Scientist: The target is the CUB domain of a bone morphogenetic protein 1 homolog from Strongylocentrotus purpuratus: CGGHIERESGTLQSPNYPDDYHPSKECVWLITMPANYTVGLSFQSFEIERHETCIYDYVEVRDGHEDTSPLIGRYCGYFIPDDIKSTGNKMMVTFVSDGSVNKGGFSADFFK

The starting binder is a nanobody, numbered sequentially rather than by an antibody scheme: QVQLQESGGGLVQAGGSLRLSCAASGSGISDLLFGWYRQAPGKEREFVAGIDFEGYAIYADSVKGRFTISRDNDTVYLQMNSLKPEDTAVYYCAAGDRLARGSGRYVEYWGQGTQVTVSS

This is the structural model for those sequences.
Amino acid sequence: CGGHIERESGTLQSPNYPDDYHPSKECVWLITMPANYTVGLSFQSFEIERHETCIYDYVEVRDGHEDTSPLIGRYCGYFIPDDIKSTGNKMMVTFVSDGSVNKGGFSADFFK
Amino acid sequence: QVQLQESGGGLVQAGGSLRLSCAASGSGISDLLFGWYRQAPGKEREFVAGIDFEGYAIYADSVKGRFTISRDNDTVYLQMNSLKPEDTAVYYCAAGDRLARGSGRYVEYWGQGTQVTVSS
């Protein structure tokens, strides 16, 4: 799972989607659109183990490709994140699961 | 299948409190997510608060610390404290298998709305 993506649209999914994700996964998607376009991200389903601060299982979205890029949001639980738009042509999406509880995961569409 | 009816709206002075109720009827209610959305004149409906089937709540940043969502069997409540004129809107109860934090795009069932007006 994860990798560099230079397509103009597509779908990101937790491993094993639509079945429950497995523990101890880390997927990092580095999305790059053509110059002068932003990256849109729209979630279609979202079921990740809930925690008050989402430190165990989560989806994290950053405005850029670096670990130091601005954080757009970190999400867990059952509510679908709102649509997300980067400011430039790059976005990083990270999925992490820990070792105890699995849920149905997520599916999200990216687009220019 | 599921019907939602809001009550408890009204006119209140800034700093005051109101408690909204949403009575749900139909099948499968215990498995649904519930939320409150609001719409001010000339604006889009926006998310206010949500509560999942395990009782865990989330809130829009604009209402954190002032509003509390809760649920009891077939009724969902929104306790609104420290009200501001900016909270003036029609408040809608919402339900579905999926609810989004921002827009009402995934809402399956809507109530008819209850007006909340906060005067300065």
């Amino acid at each position: 799972c994860g990798g560099h993506i230079e397509r103009e649209s597509g779908t990101l999914q937790s491993p094993n989607y639509p079945d429950d994700y497995h523990p101890s996964k880390e997927c990092v998607w580095l999305i790059t659109m053509p110059a002068n376009y932003t990256v849109g991200l729209s979630f279609q389903s979202f079921e990740i183990e809930r925690h008050e601060t989402c430190i165990y299982d989560y989806v994290e979205v950053r405005d850029g490709h670096e670990d130091t890029s601005p954080l757009i949001g970190r999400y867990c639980g059952y509510f679908i994140p709102d649509d997300i738009k980067s400011t430039g042509n790059k976005m990083m999406v990270t999925f992490v699961s820990d070792g105890s509880v699995n849920k149905g995961g997520f599916s999200a569409d990216f687009f220019k | 299948q599921v019907q939602l009816q809001e009550s408890g709206g009204g006119l209140v002075q800034a700093g005051g409190s109101l408690r909204l109720s949403c009575a749900a009827s139909g099948s499968g209610i215990s498995d649904l997510l519930f939320g409150w959305y609001r719409q001010a004149p000339g604006k889009e409906r926006e998310f206010v608060a949500g509560i999942d089937f395990e009782g865990y709540a989330i809130y829009a940043d604009s209402v954190k610390g002032r509003f509390t969502i809760s649920r009891d069997n077939d009724t969902v409540y929104l306790q609104m404290n420290s009200l501001k004129p900016e909270d003036t809107a029609v408040y809608y109860c919402a339900a579905g298998d999926r609810l989004a934090r921002g827009s009402g795009r995934y809402v399956e069932y809507w109530g008819q709305g209850t007006q909340v007006t906060v005067s300065s």

Where does it sit?

Colleague: On target strand residues S42, F43 and Q44 and loop residues including R50 and Y78 through D83. The binder's CDR1 and CDR2 face Y78, F79 and R50, while CDR3 follows I80 toward the strand. All structures and binding changes here are model predictions, not observations.

Scientist: The first trial is Y56D+Y106A. Binder Y56 rests against target R50, while Y106 touches target I80 and hydrogen-bonds to Q44 and the F43 backbone. What happens?

Colleague: The variant is less likely to bind, by the model, and has no reliable pose. Losing both rings may cost too much contact surface.

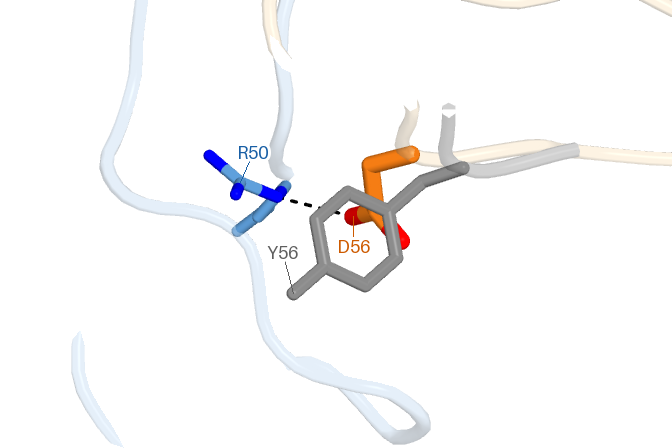
Y56D beside target R50, with the old side chain gray, the new one orange and target residues blue. These views use one predicted model apiece and draw its polar contacts as dashes; the discussion ignores those that don't recur across predictions.

Scientist: What about Y56G+A100I+R105L? Besides Y56's contact, A100 touches target I80, and R105 bonds to target S42 and D83.

Colleague: It is expected to be a much weaker binder, with uncertain placement. Leucine cannot keep arginine's salt bridge to D83, one possible cause.

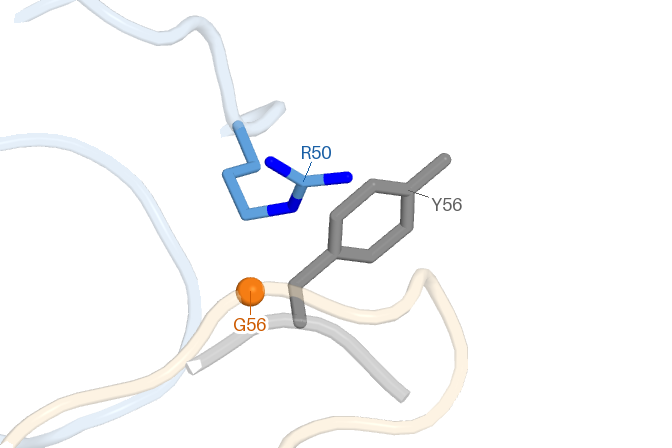
Y56G beside target R50.

Scientist: G102V+R105I alters that arginine again, plus a glycine that grazes target D82.

Colleague: That is inferior by the score. No dependable pose emerges, but isoleucine would leave target S42 and D83 without their polar partner.

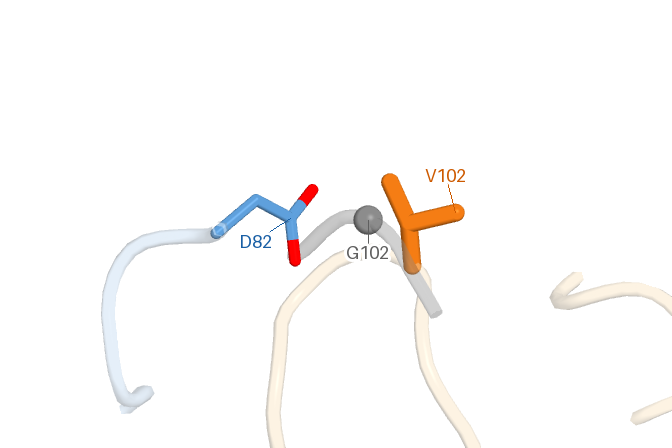
G102V beside target D82.

Scientist: And R98L+A100R+Y106H? All three old residues touch target I80; R98 also bonds to the target's Q44 backbone, and Y106 to F43 and Q44.

Colleague: The model rates binding less likely and cannot place the nanobody firmly. Reworking so much around I80 may disturb the fit.

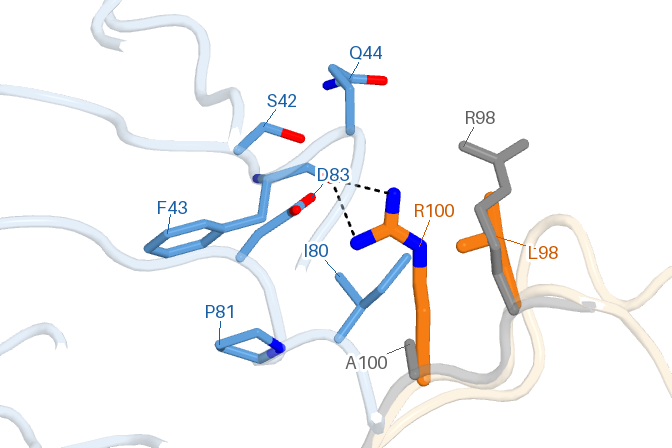
A100R and R98L near target F43, Q44 and I80.

Scientist: Next is L99F+S103K. L99 lies against target F79 and pairs backbones with I80; S103 brushes target D82.

Colleague: A weaker binder is expected, so the start remains the incumbent. Without a trustworthy pose, the cause is unclear.

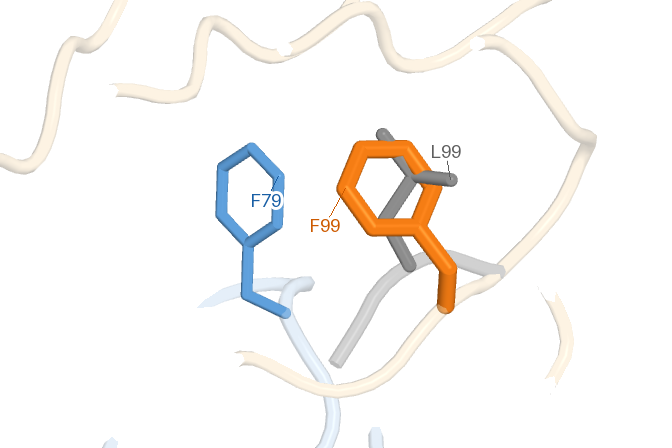
L99F beside target F79.

Scientist: How does L33M+G55S+G102V fare? L33 in CDR1 contacts target Y78 and F79, G55 in CDR2 has no lasting contact, and G102 grazes target D82.

Colleague: It is superior by the score and becomes the incumbent. M33 keeps both aromatic contacts, and S55 stays unengaged. V102 rests on target D82, and its backbone and that of S103 hydrogen-bond to it. Binder E54 also gains packing and a hydrogen bond with target Y78. Replacing glycine may steady CDR3, though no change is isolated.

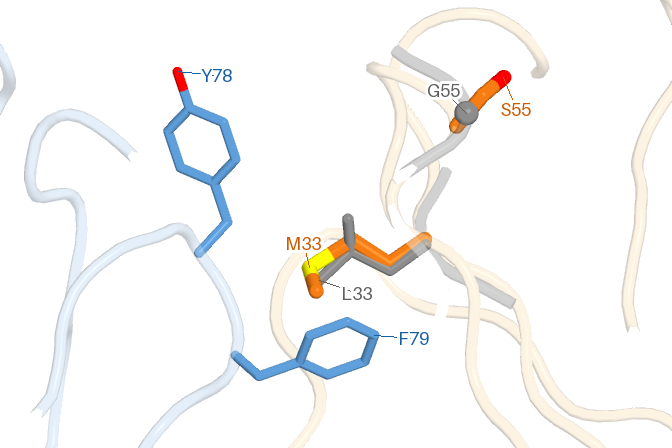
L33M and G55S near target Y78 and F79.

Scientist: On that incumbent comes M33Y+Y56E, replacing contacts with target Y78 and F79, and with R50, respectively.

Colleague: Binding is far less likely, by the model, and the pose is unresolved. Tyrosine may crowd the target's rings, and glutamate may not replace a ring's packing on R50.

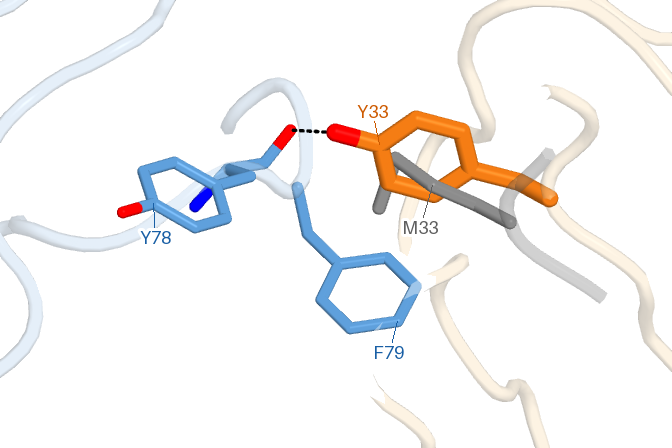
M33Y beside target Y78 and F79.

Scientist: Then E54Q+R105Y? E54 forms a salt bridge with target R50 and bonds to Y78; R105 holds target S42 and D83.

Colleague: This is expected to be a weaker binder. Q54 retains only packing on target Y78, and Y105 makes no persistent contact. Removing both charge pairs probably explains it.

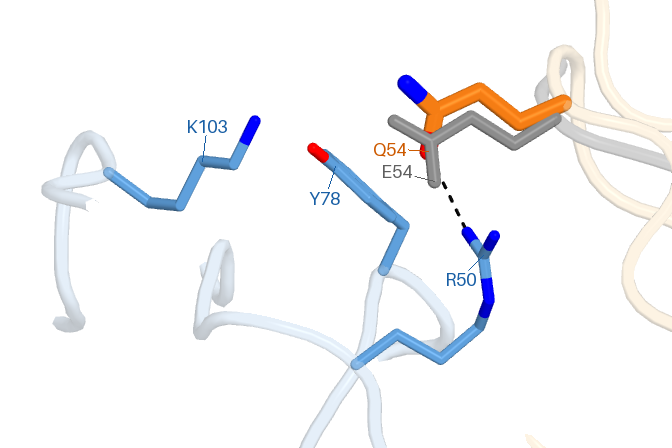
E54Q near target R50 and Y78.

Scientist: Consider A100V+Y106F. A100 now only skims target F79, I80 and D82, while Y106 touches I80 and bonds to the F43 backbone.

Colleague: By the score, it is inferior. Both new residues contact target I80, and F106 also meets Q44, but it lacks the hydroxyl for F43, which binder R105 bonds to instead. Binder R101 and S103 lose their backbone bonds to target I80 and D82, suggesting that CDR3 shifts unfavorably.

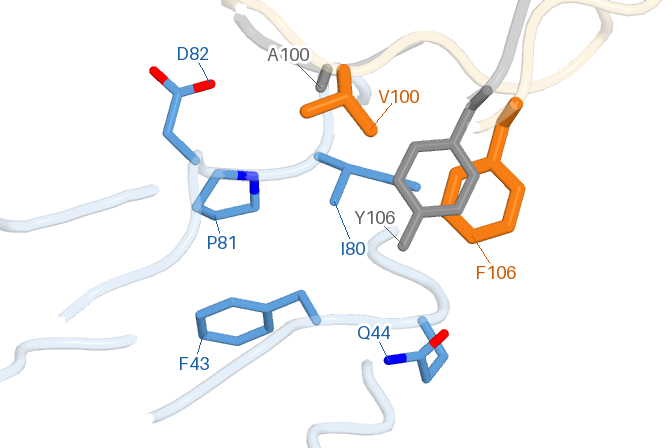
Y106F and A100V near target F43, Q44, I80 and D82.

Scientist: G50M+I51V changes CDR2 residues that hardly reach target F79. The result?

Colleague: It is less likely to bind, by the model. M50 now presses on F79, V51 stays marginal, and A100 gains contact with target I80. But binder D52 loses target Y78, L99 loses F79, and R101 loses its backbone bond to I80. The added bulk seems to displace existing contacts.

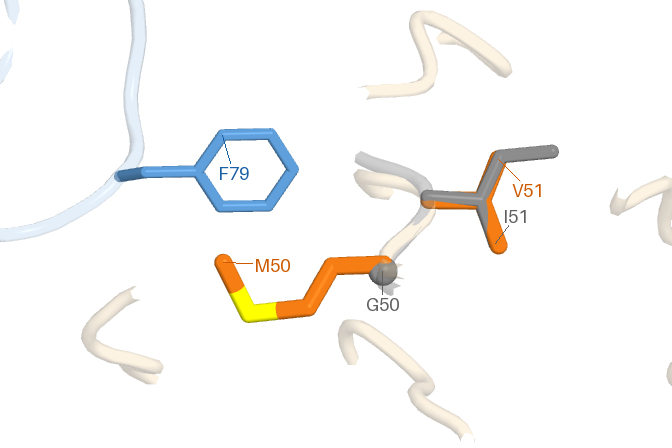
G50M and I51V beside target F79.

Scientist: What of D52I+Y56R+I58F? D52 pairs with target R50 and touches Y78 and F79; Y56 contacts R50, and I58 contacts F79.

Colleague: A much weaker binder is expected, with no credible pose. Removing an acid and adding arginine near target R50 could turn attraction into repulsion.

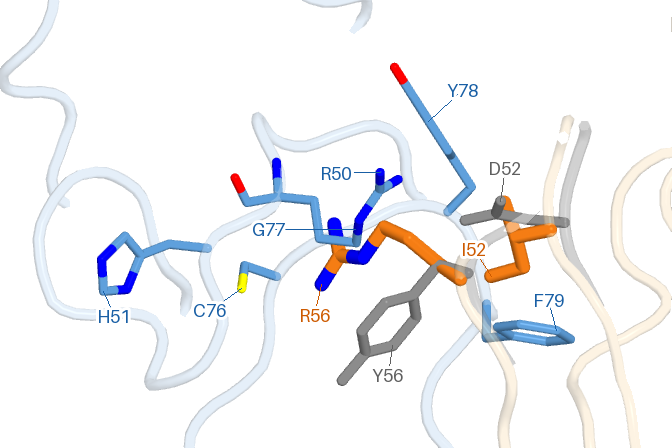
D52I and Y56R near target R50, Y78 and F79, overlaid on the earlier design's pose.

Scientist: D52F+F53L replaces that aspartate again, along with F53, which leans on target Y78.

Colleague: It is far inferior by the score. Placement is uncertain, but phenylalanine cannot supply the salt bridge to target R50, and leucine may cover Y78 less well.

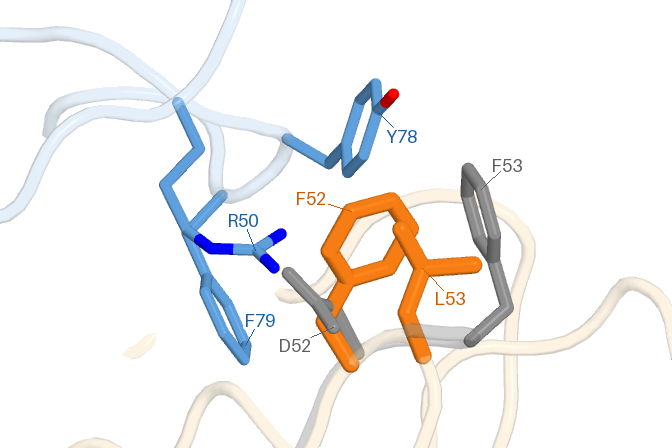
D52F and F53L near target R50, Y78 and F79, overlaid on the earlier design's pose.

Scientist: And D52R+I58V, reversing the charge facing target R50 and shortening a contact with F79?

Colleague: The model finds binding far less likely and settles on no pose. Each D52 replacement fares badly, suggesting the acid matters, although each comes with other changes.

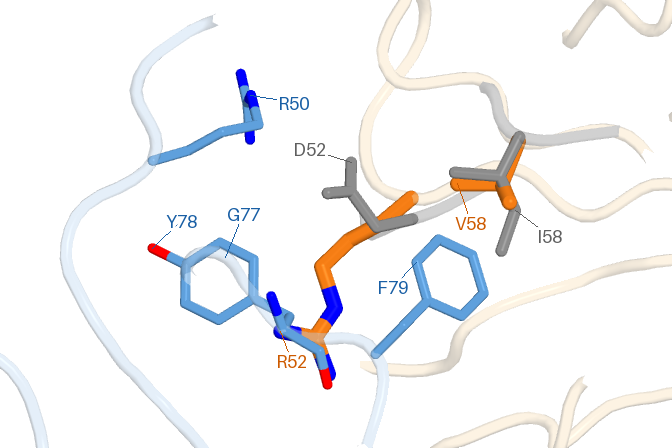
D52R and I58V near target R50 and F79, overlaid on the earlier design's pose.

Scientist: Now R98F+L99W+A100Y. R98 contacts target Q44 and I80, L99 contacts F79 and I80, and A100 sits loosely nearby.

Colleague: That is expected to be a much weaker binder, without a reliable pose. Consecutive large rings may overcrowd this stretch of CDR3.

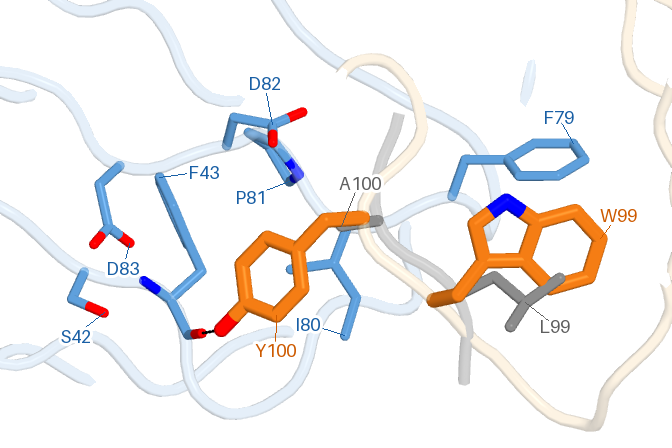
A100Y and L99W near target F43, F79 and I80.

Scientist: How about G50F+E54W+R101E? G50 grazes target F79, E54 engages R50 and Y78, and R101 pairs backbones with I80.

Colleague: The score marks it far inferior, and its placement is unclear. Bulk at 50, a lost salt bridge and a new acid near target D82 could each contribute.

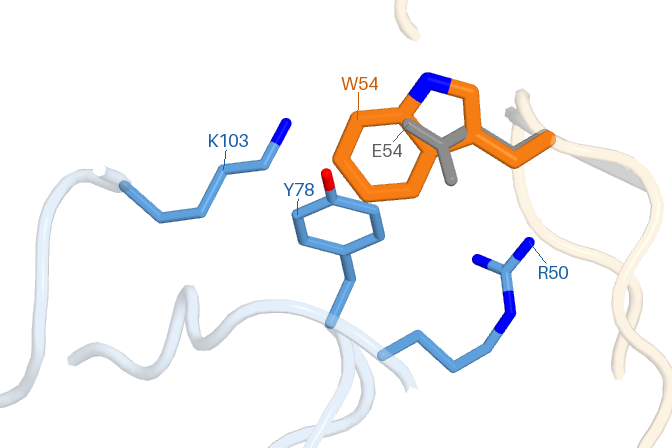
E54W near target R50 and Y78, overlaid on the earlier design's pose.

Scientist: And A100Y+Y106N? A100 skims target F79, I80 and D82; Y106 touches I80 and bonds to the F43 backbone.

Colleague: It is far more likely to bind, by the model, and becomes the incumbent. Y100 takes over the bond to F43 and lies across target I80, P81 and D82, while N106 only brushes I80. Binder R98 trades its Q44 bond for a salt bridge with target E47, R101 gains packing on target Y75 and F79, and D52 loses Y78. Shrinking 106 may make room for Y100. The earlier A100Y variant retains Y106 but also alters 98 and 99, so this remains an inference.

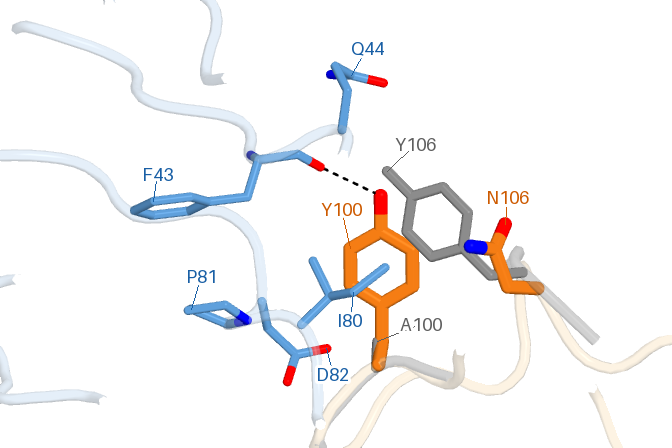
A100Y and Y106N near target F43, I80, P81 and D82.

Scientist: Which design is best overall?

Colleague: That one, carrying L33M+G55S+A100Y+G102V+Y106N. It is expected to be a much stronger binder than the start, and its interface is confidently predicted. Its sequence is: QVQLQESGGGLVQAGGSLRLSCAASGSGISDLMFGWYRQAPGKEREFVAGIDFESYAIYADSVKGRFTISRDNDTVYLQMNSLKPEDTAVYYCAAGDRLYRVSGRNVEYWGQGTQVTVSS

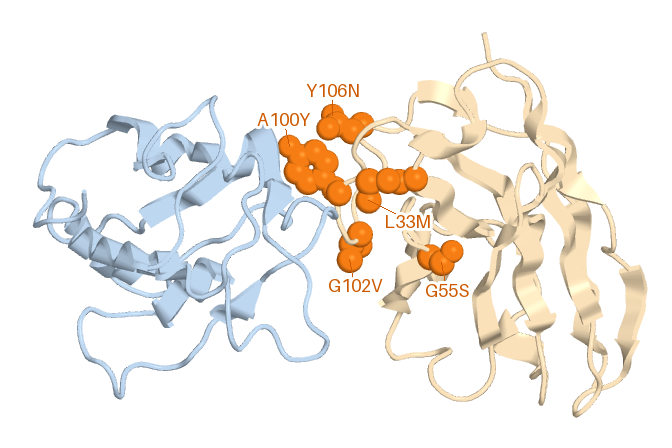
The final complex, with the target pale blue, the binder pale orange and side chains differing from the start as orange spheres.

Scientist: So what does this target want?

Colleague: The predictions favor hydrophobic cover for target Y78 and F79 from binder M33, F53, I58 and L99. Around target R50, they favor acids at binder 52 and 54 and tyrosine at 56. In CDR3, they favor arginines at 98 and 105, pairing with target E47 and D83, and tyrosine at 100, reaching the F43 backbone, together with a smaller residue at 106. The binder's backbone should stay bonded to target I80 at 99 and 101, and to D82 at 101 through 103.

Although no trial isolates a single change, the predictions argue against removing those charge pairs, putting positive charge near target R50, enlarging binder G50, or crowding 98 through 100 with aromatic rings.